How does a binder grip a surface where greasy side chains sit right beside charged ones? That was the problem posed by a site on SdhE, an FAD assembly factor from Rhodobacterales, where helices and a loop bring leucine, isoleucine and aromatic rings together with lysine and glutamate.

The target sequence was: MKELGPKGEPRETKLRRLKLRSMRRGIKEMDLILGGFATHGLDQLSDAELAVYDEMLSESDHDMYQWASGQAAAPERFAPLIARAVEGSKLF

The binder, a 117-residue nanobody, started as: EVQLVESGGGLVQPGRSLTLSCAASGSTRTFVAMGWYRQAPGKQRELVAAILFIYTFYADSVKGRFTISRDNAKNSIYLQMNSLRPEDTALYYCARRDLIEDRKTYWGQGTQVTVSS

In silico complex, binder last:
């Protein structure tokens, strides 16, 4: 898979790439949250939302867990996606 | 061992309110989901409301009427039930699920809510 990023990348290819990145995280909590969301909800994001999600996946797993758990405030551009990821993970 | 104790059920008239409480003991784990389920006679147990971290979730049938909340200092969750209807009559269970370790759901004993004239 090419590392081109969003420009020129077909949506189907981008979804496959983002699903793999979501399922390969450095801590188990984020594997469960992002992997669950990748399974149940990622394909419902618009192209614009996918671009922000792609950017978010470059953040550290420690930071994203602090945002998801409420221990720290998420950056405004990521906060809606963090909430959707927790909700869409189907962990409950 | 995790123990869940519900309270607050009872018989109430339609339109009235009840607050259910669930106290958890025996666990310090933080990546857990907690919530309320209910089971009416002849029906399957259904999710009513859940909380994970700061996020809350509700069944469509109770949105706007029920509110789940948590008091971490008391290791407790609550269900505020407003505008009760006869259809809300059920045995209400507190549930807790460890999301990493055993992934087992722990259930309380249930508290009966009956909404009737």
């Amino acid at each position: 898979m090419k590392e081109l990023g969003p420009k020129g990348e077909p949506r189907e290819t981008k979804l496959r790439r983002l699903k793999l990145r979501s399922m390969r995280r450095g801590i188990k909590e984020m594997d469960l949250i992002l992997g669950g969301f990748a399974t149940h909800g990622l394909d419902q994001l618009s192209d614009a939302e996918l671009a922000v999600y792609d950017e978010m996946l470059s953040e550290s797993d420690h930071d994203m867990y602090q945002w998801a758990s409420g221990q720290a405030a998420a950056p405004e551009r990521f906060a809606p996606l963090i909430a959707r990821a927790v909700e869409g993970s189907k962990l409950f | 061992e995790v123990q869940l104790v519900e309270s607050g059920g009872g018989l109430v008239q339609p339109g009235r309110s009840l607050t259910l409480s669930c106290a958890a003991s025996g666990s310090t784990r933080t990546f857990v989901a907690m919530g309320w389920y209910r089971q009416a006679p002849g029906k399957q147990r259904e999710l009513v409301a859940a909380i994970l971290f700061i996020y809350t979730f509700y069944a469509d049938s109770v949105k706007g009427r029920f509110t789940i909340s948590r008091d971490n200092a008391k290791n407790s969750i609550y269900l505020q039930m407003n505008s009760l209807r006869p259809e809300d009559t059920a045995l209400y269970y507190c549930a807790r699920r460890d999301l990493i370790e055993d992934r087992k759901t722990y259930w309380g004993q249930g508290t009966q809510v009956t909404v009737s004239s």

All structures and binding effects here came from computer modelling, not measurement. Numbering runs sequentially along each chain rather than following an antibody scheme. Each variant was built on the current lead, the best design up to that point.

I100L changed an isoleucine in the binder's CDR3 loop that rested against target Lys28, Glu29 and Leu32. In this variant, predicted recognition of the target was better, and it became the current lead. Leu100 kept Lys28 and Glu29 but gave up Leu32. The contacts alone did not explain the gain, though leucine's shape may better suit the carbon stems of those charged residues.

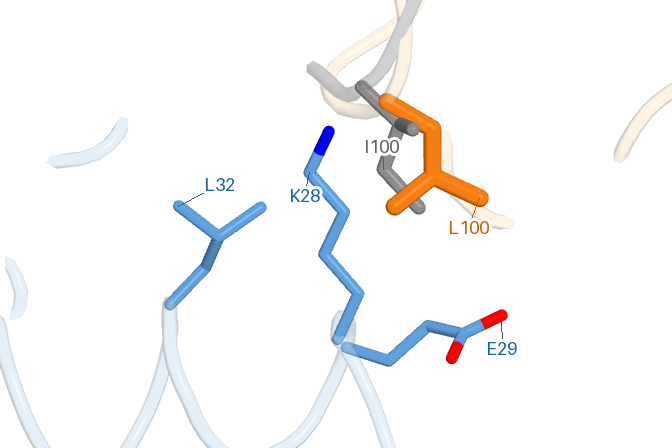
I100L beside target Lys28, Glu29 and Leu32, with the old side chain in gray, the new one in orange and target residues in blue. Dashes in these pictures mark polar contacts in a single prediction; the description keeps to bonds found in a majority of the models.

A33V enlarged a CDR1 alanine that touched Phe92, the target's terminal residue. The modelling suggested that it may render the binder more potent than the current lead, and it was carried forward. Val33 still met Phe92, probably filling the space beside the ring more fully, although binder Phe57 lost contact with target Glu87.

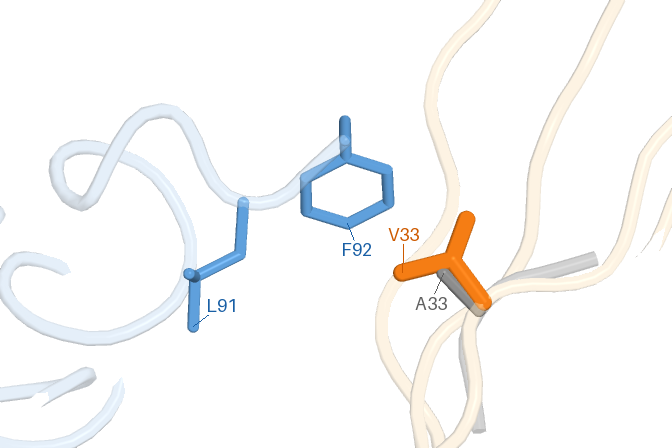
A33V with target Leu91 and Phe92.

F31Y added a hydroxyl to a CDR1 ring nestled among target Glu29, Leu32, Ile33 and Leu91. Predicted binding was far worse than that of the current lead. Tyr31 reached target Tyr65 but left Ile33 and Leu91, and binder Arg97 lost its hydrogen bond to the Leu91 backbone. A hydroxyl is costly to bury, which may have pushed the ring out of its greasy seat.

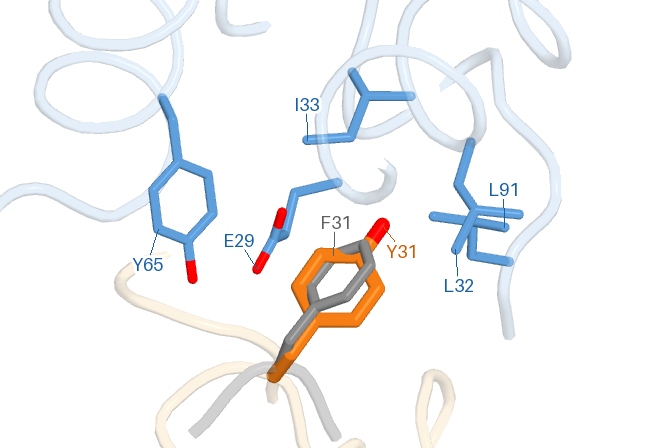
F31Y among target Glu29, Leu32, Ile33, Tyr65 and Leu91.

F57K put lysine in place of a CDR2 phenylalanine that leaned on target Phe92. With it, the modelled complex seemed more tightly bound, and F57K joined I100L+A33V in the current lead. Lys57 still lay against Phe92 and added hydrogen bonds to the target backbone at Glu87 and Phe92. Lysine apparently did double duty, packing with its carbon chain while offering its amine to backbone oxygens.

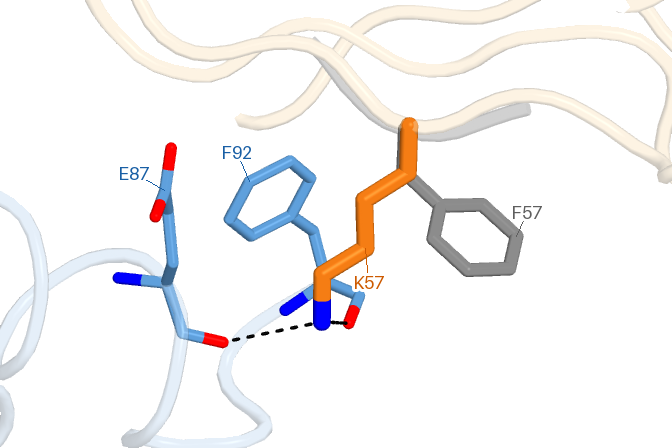
F57K with target Glu87 and Phe92.

V33I added a carbon to the binder valine touching target Phe92. Computationally, this variant bound unfavorably compared with the current lead. Ile33 kept the contact, but binder Lys57 lost its backbone hydrogen bonds. Since valine had also beaten alanine, the space seemed to suit an intermediate size.

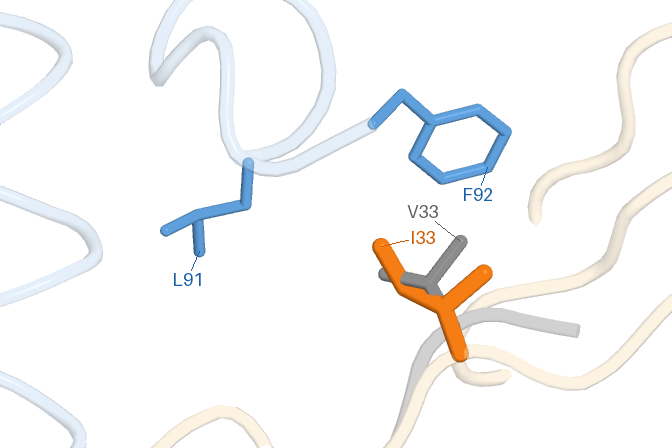
V33I beside target Leu91 and Phe92.

L100W placed tryptophan where the binder's leucine met target Lys28 and Glu29. The mutation was predicted to leave the nanobody less able to bind. Trp100 touched the same residues, while the hydrogen bonds from binder Lys57 disappeared. The large ring found no new partner and may have shifted how the binder sat.

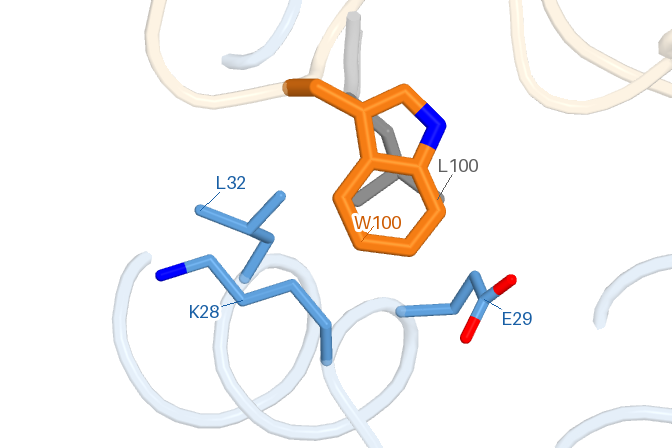
L100W with target Lys28, Glu29 and Leu32.

Y55H replaced a CDR2 tyrosine lying across target Ala83, Val86 and Glu87. Predicted recognition was intact but no better, so the current lead kept tyrosine. His55 held on to Ala83 and Val86 and hydrogen-bonded to the backbone of target Ala68, while binder Lys57 took over the packing against Glu87. These gains and losses plausibly cancelled.

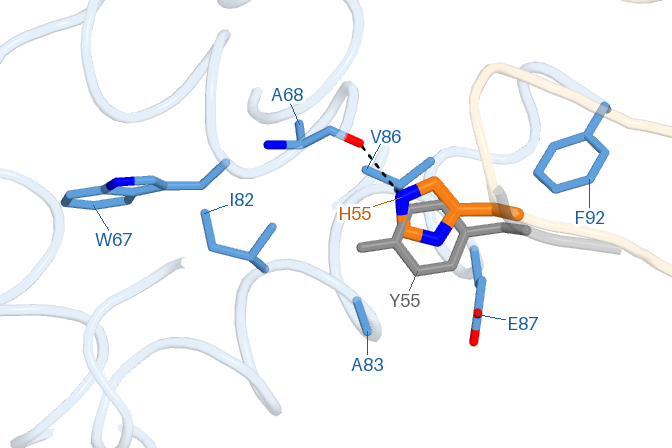
Y55H with nearby target residues, including Ala68, Ala83, Val86 and Glu87.

L52I moved the branch point of a CDR2 leucine that contacted target Val86, Leu91 and Phe92. By the predictions, it may make the binder less potent than the current lead. Ile52 no longer reached Val86, and binder Lys57 lost its hydrogen bonds. New contacts from binder Ala50 and Arg97 to target Phe92 apparently could not make up for the altered fit.

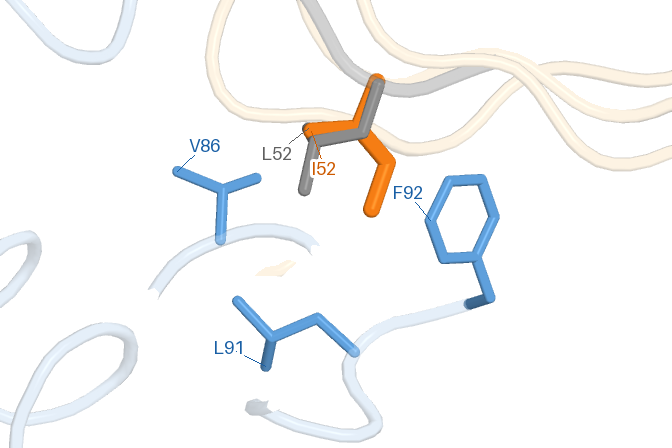
L52I against target Val86, Leu91 and Phe92.

F53R swapped arginine for the CDR2 ring resting on target Tyr65, Ala68 and Ser69. Computed binding was far worse than the current lead's. No reliable arrangement of the complex emerged, so there were no new contacts to interpret. A flexible, charged side chain was probably a poor substitute for a flat ring on this helix.

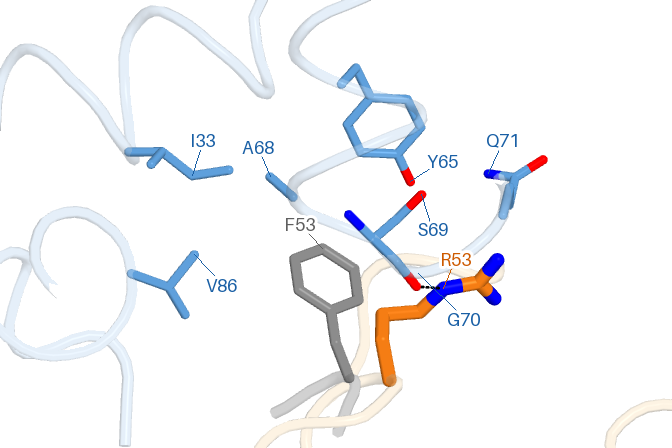
The F53R site, with target residues including Tyr65, Ala68 and Ser69.

F31W enlarged the binder ring that sat among target Glu29, Leu32, Ile33 and Leu91. The predicted complex seemed much more loosely bound. Trp31 gained packing and a hydrogen bond with target Tyr65 but lost Leu91. Meanwhile, binder Phe53 lost Tyr65, and binder Lys57 lost its bond to target Glu87. The new interaction seemed to come at its neighbors' expense.

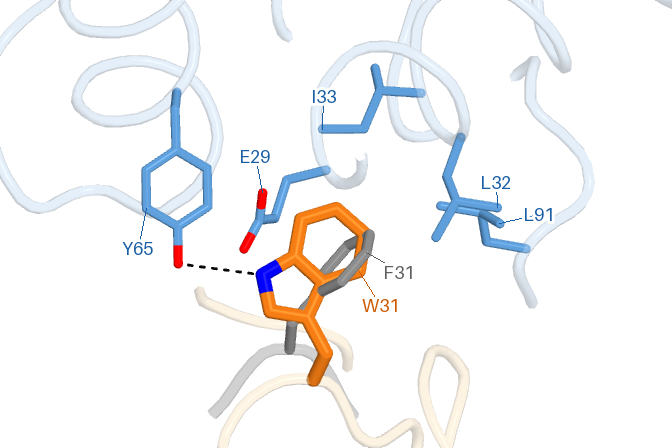
F31W among target Glu29, Leu32, Ile33, Tyr65 and Leu91.

Y55R introduced a positive charge where the binder's tyrosine covered target Ala83, Val86 and Glu87. In the calculations, it bound less favorably than the current lead. Arg55 touched target Ala83, Val86 and Phe92 but formed no salt bridge with Glu87, which also lost its hydrogen bond from binder Lys57. Given that histidine was tolerated, this position may prefer a ring.

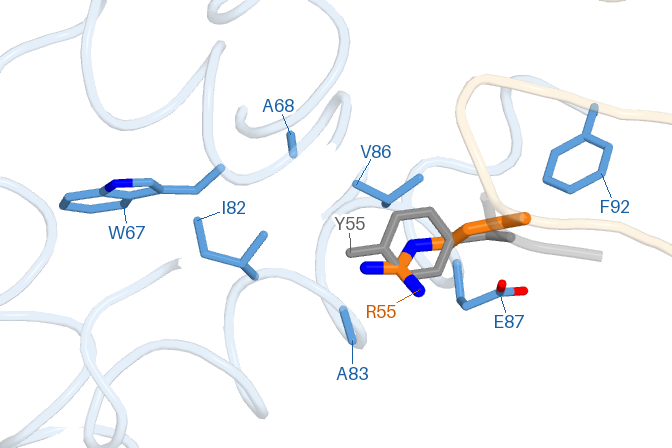
Y55R with target residues including Ala83, Val86, Glu87 and Phe92.

L100G removed the binder side chain that lay against target Lys28 and Glu29. The resulting nanobody was expected to be less able to bind. Gly100 only grazed Lys28, and binder Lys57 lost its hydrogen bonds, although binder Glu101 gained a salt bridge with Lys28. That charge pair apparently could not replace leucine's packing, and glycine may also have loosened the loop.

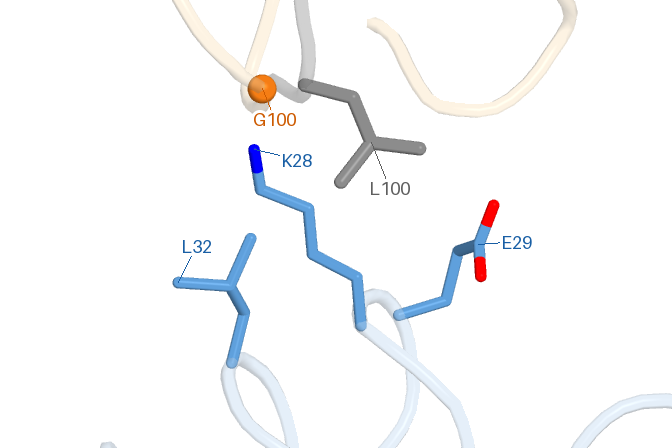
L100G beside target Lys28, Glu29 and Leu32.

R97K shortened a CDR3 arginine that hydrogen-bonded to the backbone of target Leu91. Modelled recognition was essentially unchanged, and the current lead stayed as it was. Lys97 made no consistent contact with the target, suggesting that the arginine's bond contributed little.

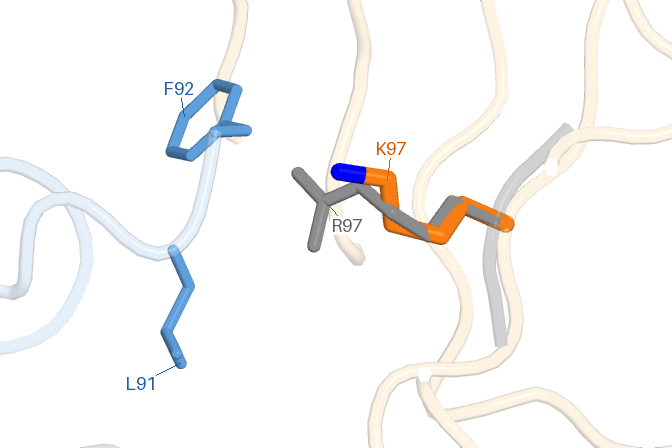
R97K near target Leu91 and Phe92.

F31Y was then made on the lead carrying Lys57, where binder Phe31 still touched target Glu29, Leu32, Ile33 and Leu91. It was predicted to render the binder less potent. Tyr31 contacted only target Glu29 and Tyr65, and Lys57 lost its bond to target Glu87. As before, the hydroxyl seemed to draw the ring away from its hydrophobic partners.

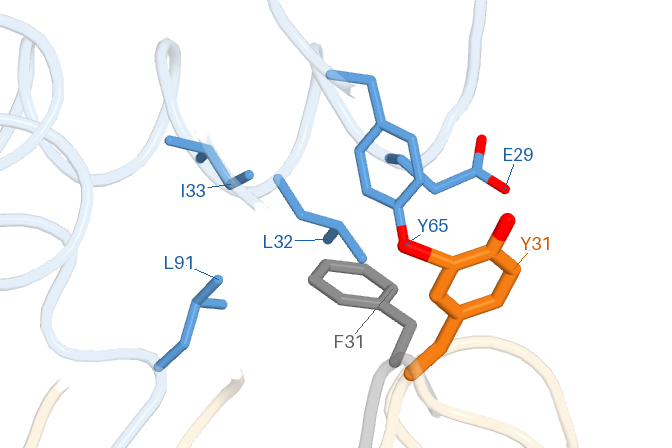
F31Y with target Glu29, Leu32, Ile33, Tyr65 and Leu91.

F53W widened the binder ring on target Tyr65, Ala68 and Ser69. Predicted binding was on par with the current lead, which was retained. Trp53 kept those partners and added target Ile33. That gain may have been offset, since binder Leu52 lost target Leu91 and binder Lys57 lost its bond to target Glu87.

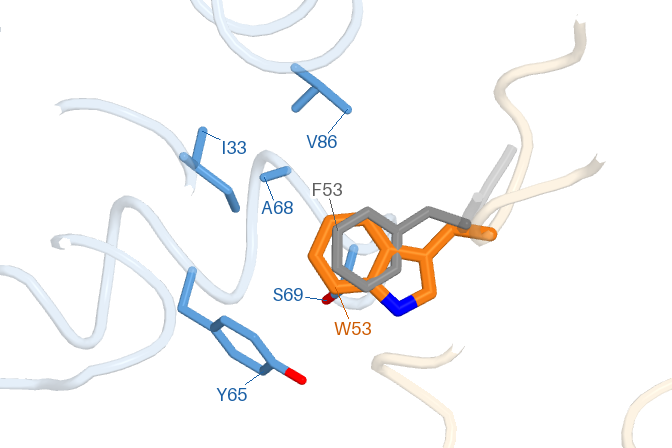
F53W against target Ile33, Tyr65, Ala68, Ser69 and Val86.

L99M exchanged a CDR3 leucine touching target Leu91 for methionine. The modelled complex seemed just as tightly bound, and the mutation was not carried forward. Met99 preserved the contact, and binder Phe53 picked up target Val86. Either greasy side chain appeared adequate here.

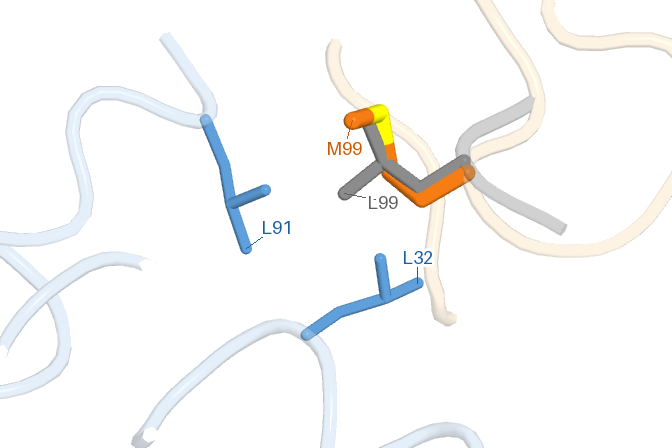
L99M with target Leu32 and Leu91.

R97N removed both length and charge from the binder arginine bonded to the backbone of target Leu91. Computationally, it bound comparably to the current lead, which kept arginine. Asn97 had no stable target contact, strengthening the inference that neither the bond nor the charge mattered much.

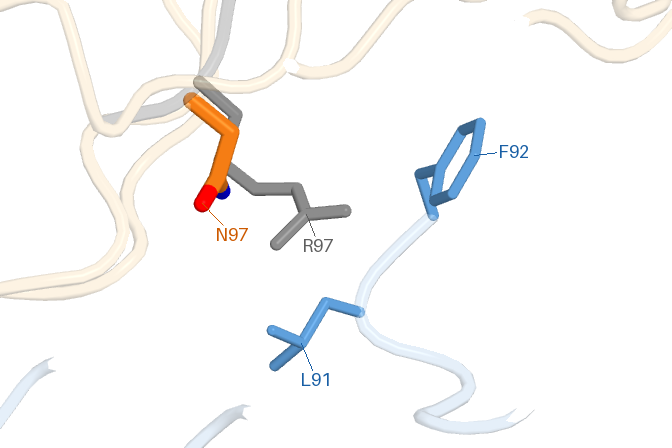
R97N near target Leu91 and Phe92.

F53Y added a hydroxyl to the binder ring lying on target Tyr65, Ala68 and Ser69. The prediction left this variant less able to bind than the current lead. Tyr53 kept those contacts and hydrogen-bonded to Tyr65, while binder Tyr55 gained a bond to the Ala68 backbone. The contacts did not explain the decline, though stripping water from the hydroxyl may have cost more than the bond returned.

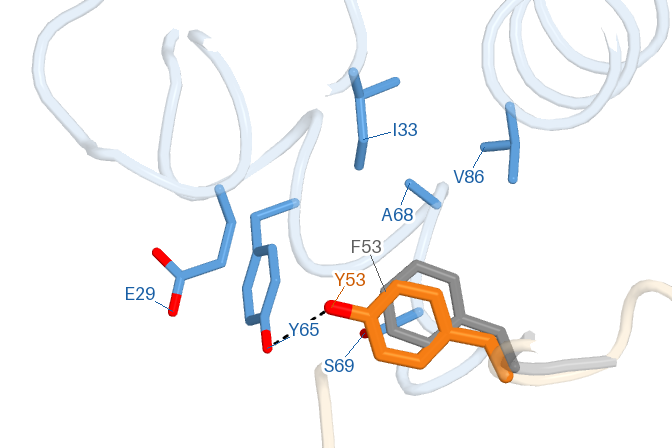
F53Y with target residues including Tyr65, Ala68 and Ser69.

The best design overall was I100L+A33V+F57K, which had a confidently modelled interface and was predicted to bind far better than the start.

Its sequence was: EVQLVESGGGLVQPGRSLTLSCAASGSTRTFVVMGWYRQAPGKQRELVAAILFIYTKYADSVKGRFTISRDNAKNSIYLQMNSLRPEDTALYYCARRDLLEDRKTYWGQGTQVTVSS

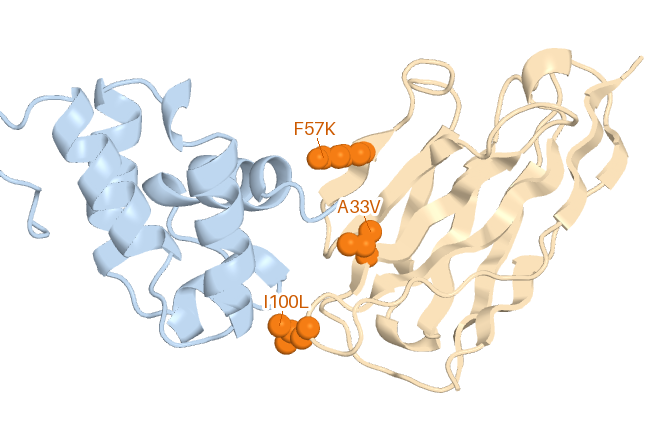
The final complex, with the target in pale blue, the binder in pale orange and the side chains changed by I100L+A33V+F57K as orange spheres.

Against this target, the predictions favored closely fitted hydrophobic side chains. Binder position 31 did best with phenylalanine against target Leu32, Ile33 and Leu91. Position 53 wanted phenylalanine or tryptophan over target Tyr65, Ala68 and Ser69, and position 55 a ring, tyrosine or histidine, over target Ala83 and Val86. Size and branching mattered for binder Val33 and Leu52 around target Phe92, and for binder Leu100 against target Lys28 and Glu29. Binder position 99 accepted leucine or methionine, and position 97 tolerated losing its contact altogether.

The favored polar feature was binder Lys57 reaching the target backbone at Glu87 and Phe92, an arrangement disrupted in many of the poorer variants. The predictions argued against tyrosine at binder positions 31 and 53, arginine at 53 and 55, extra bulk at 31, 33 and 100, isoleucine at 52 and glycine at 100. An added hydrogen bond or salt bridge was no guarantee of better predicted binding, especially when existing packing was lost.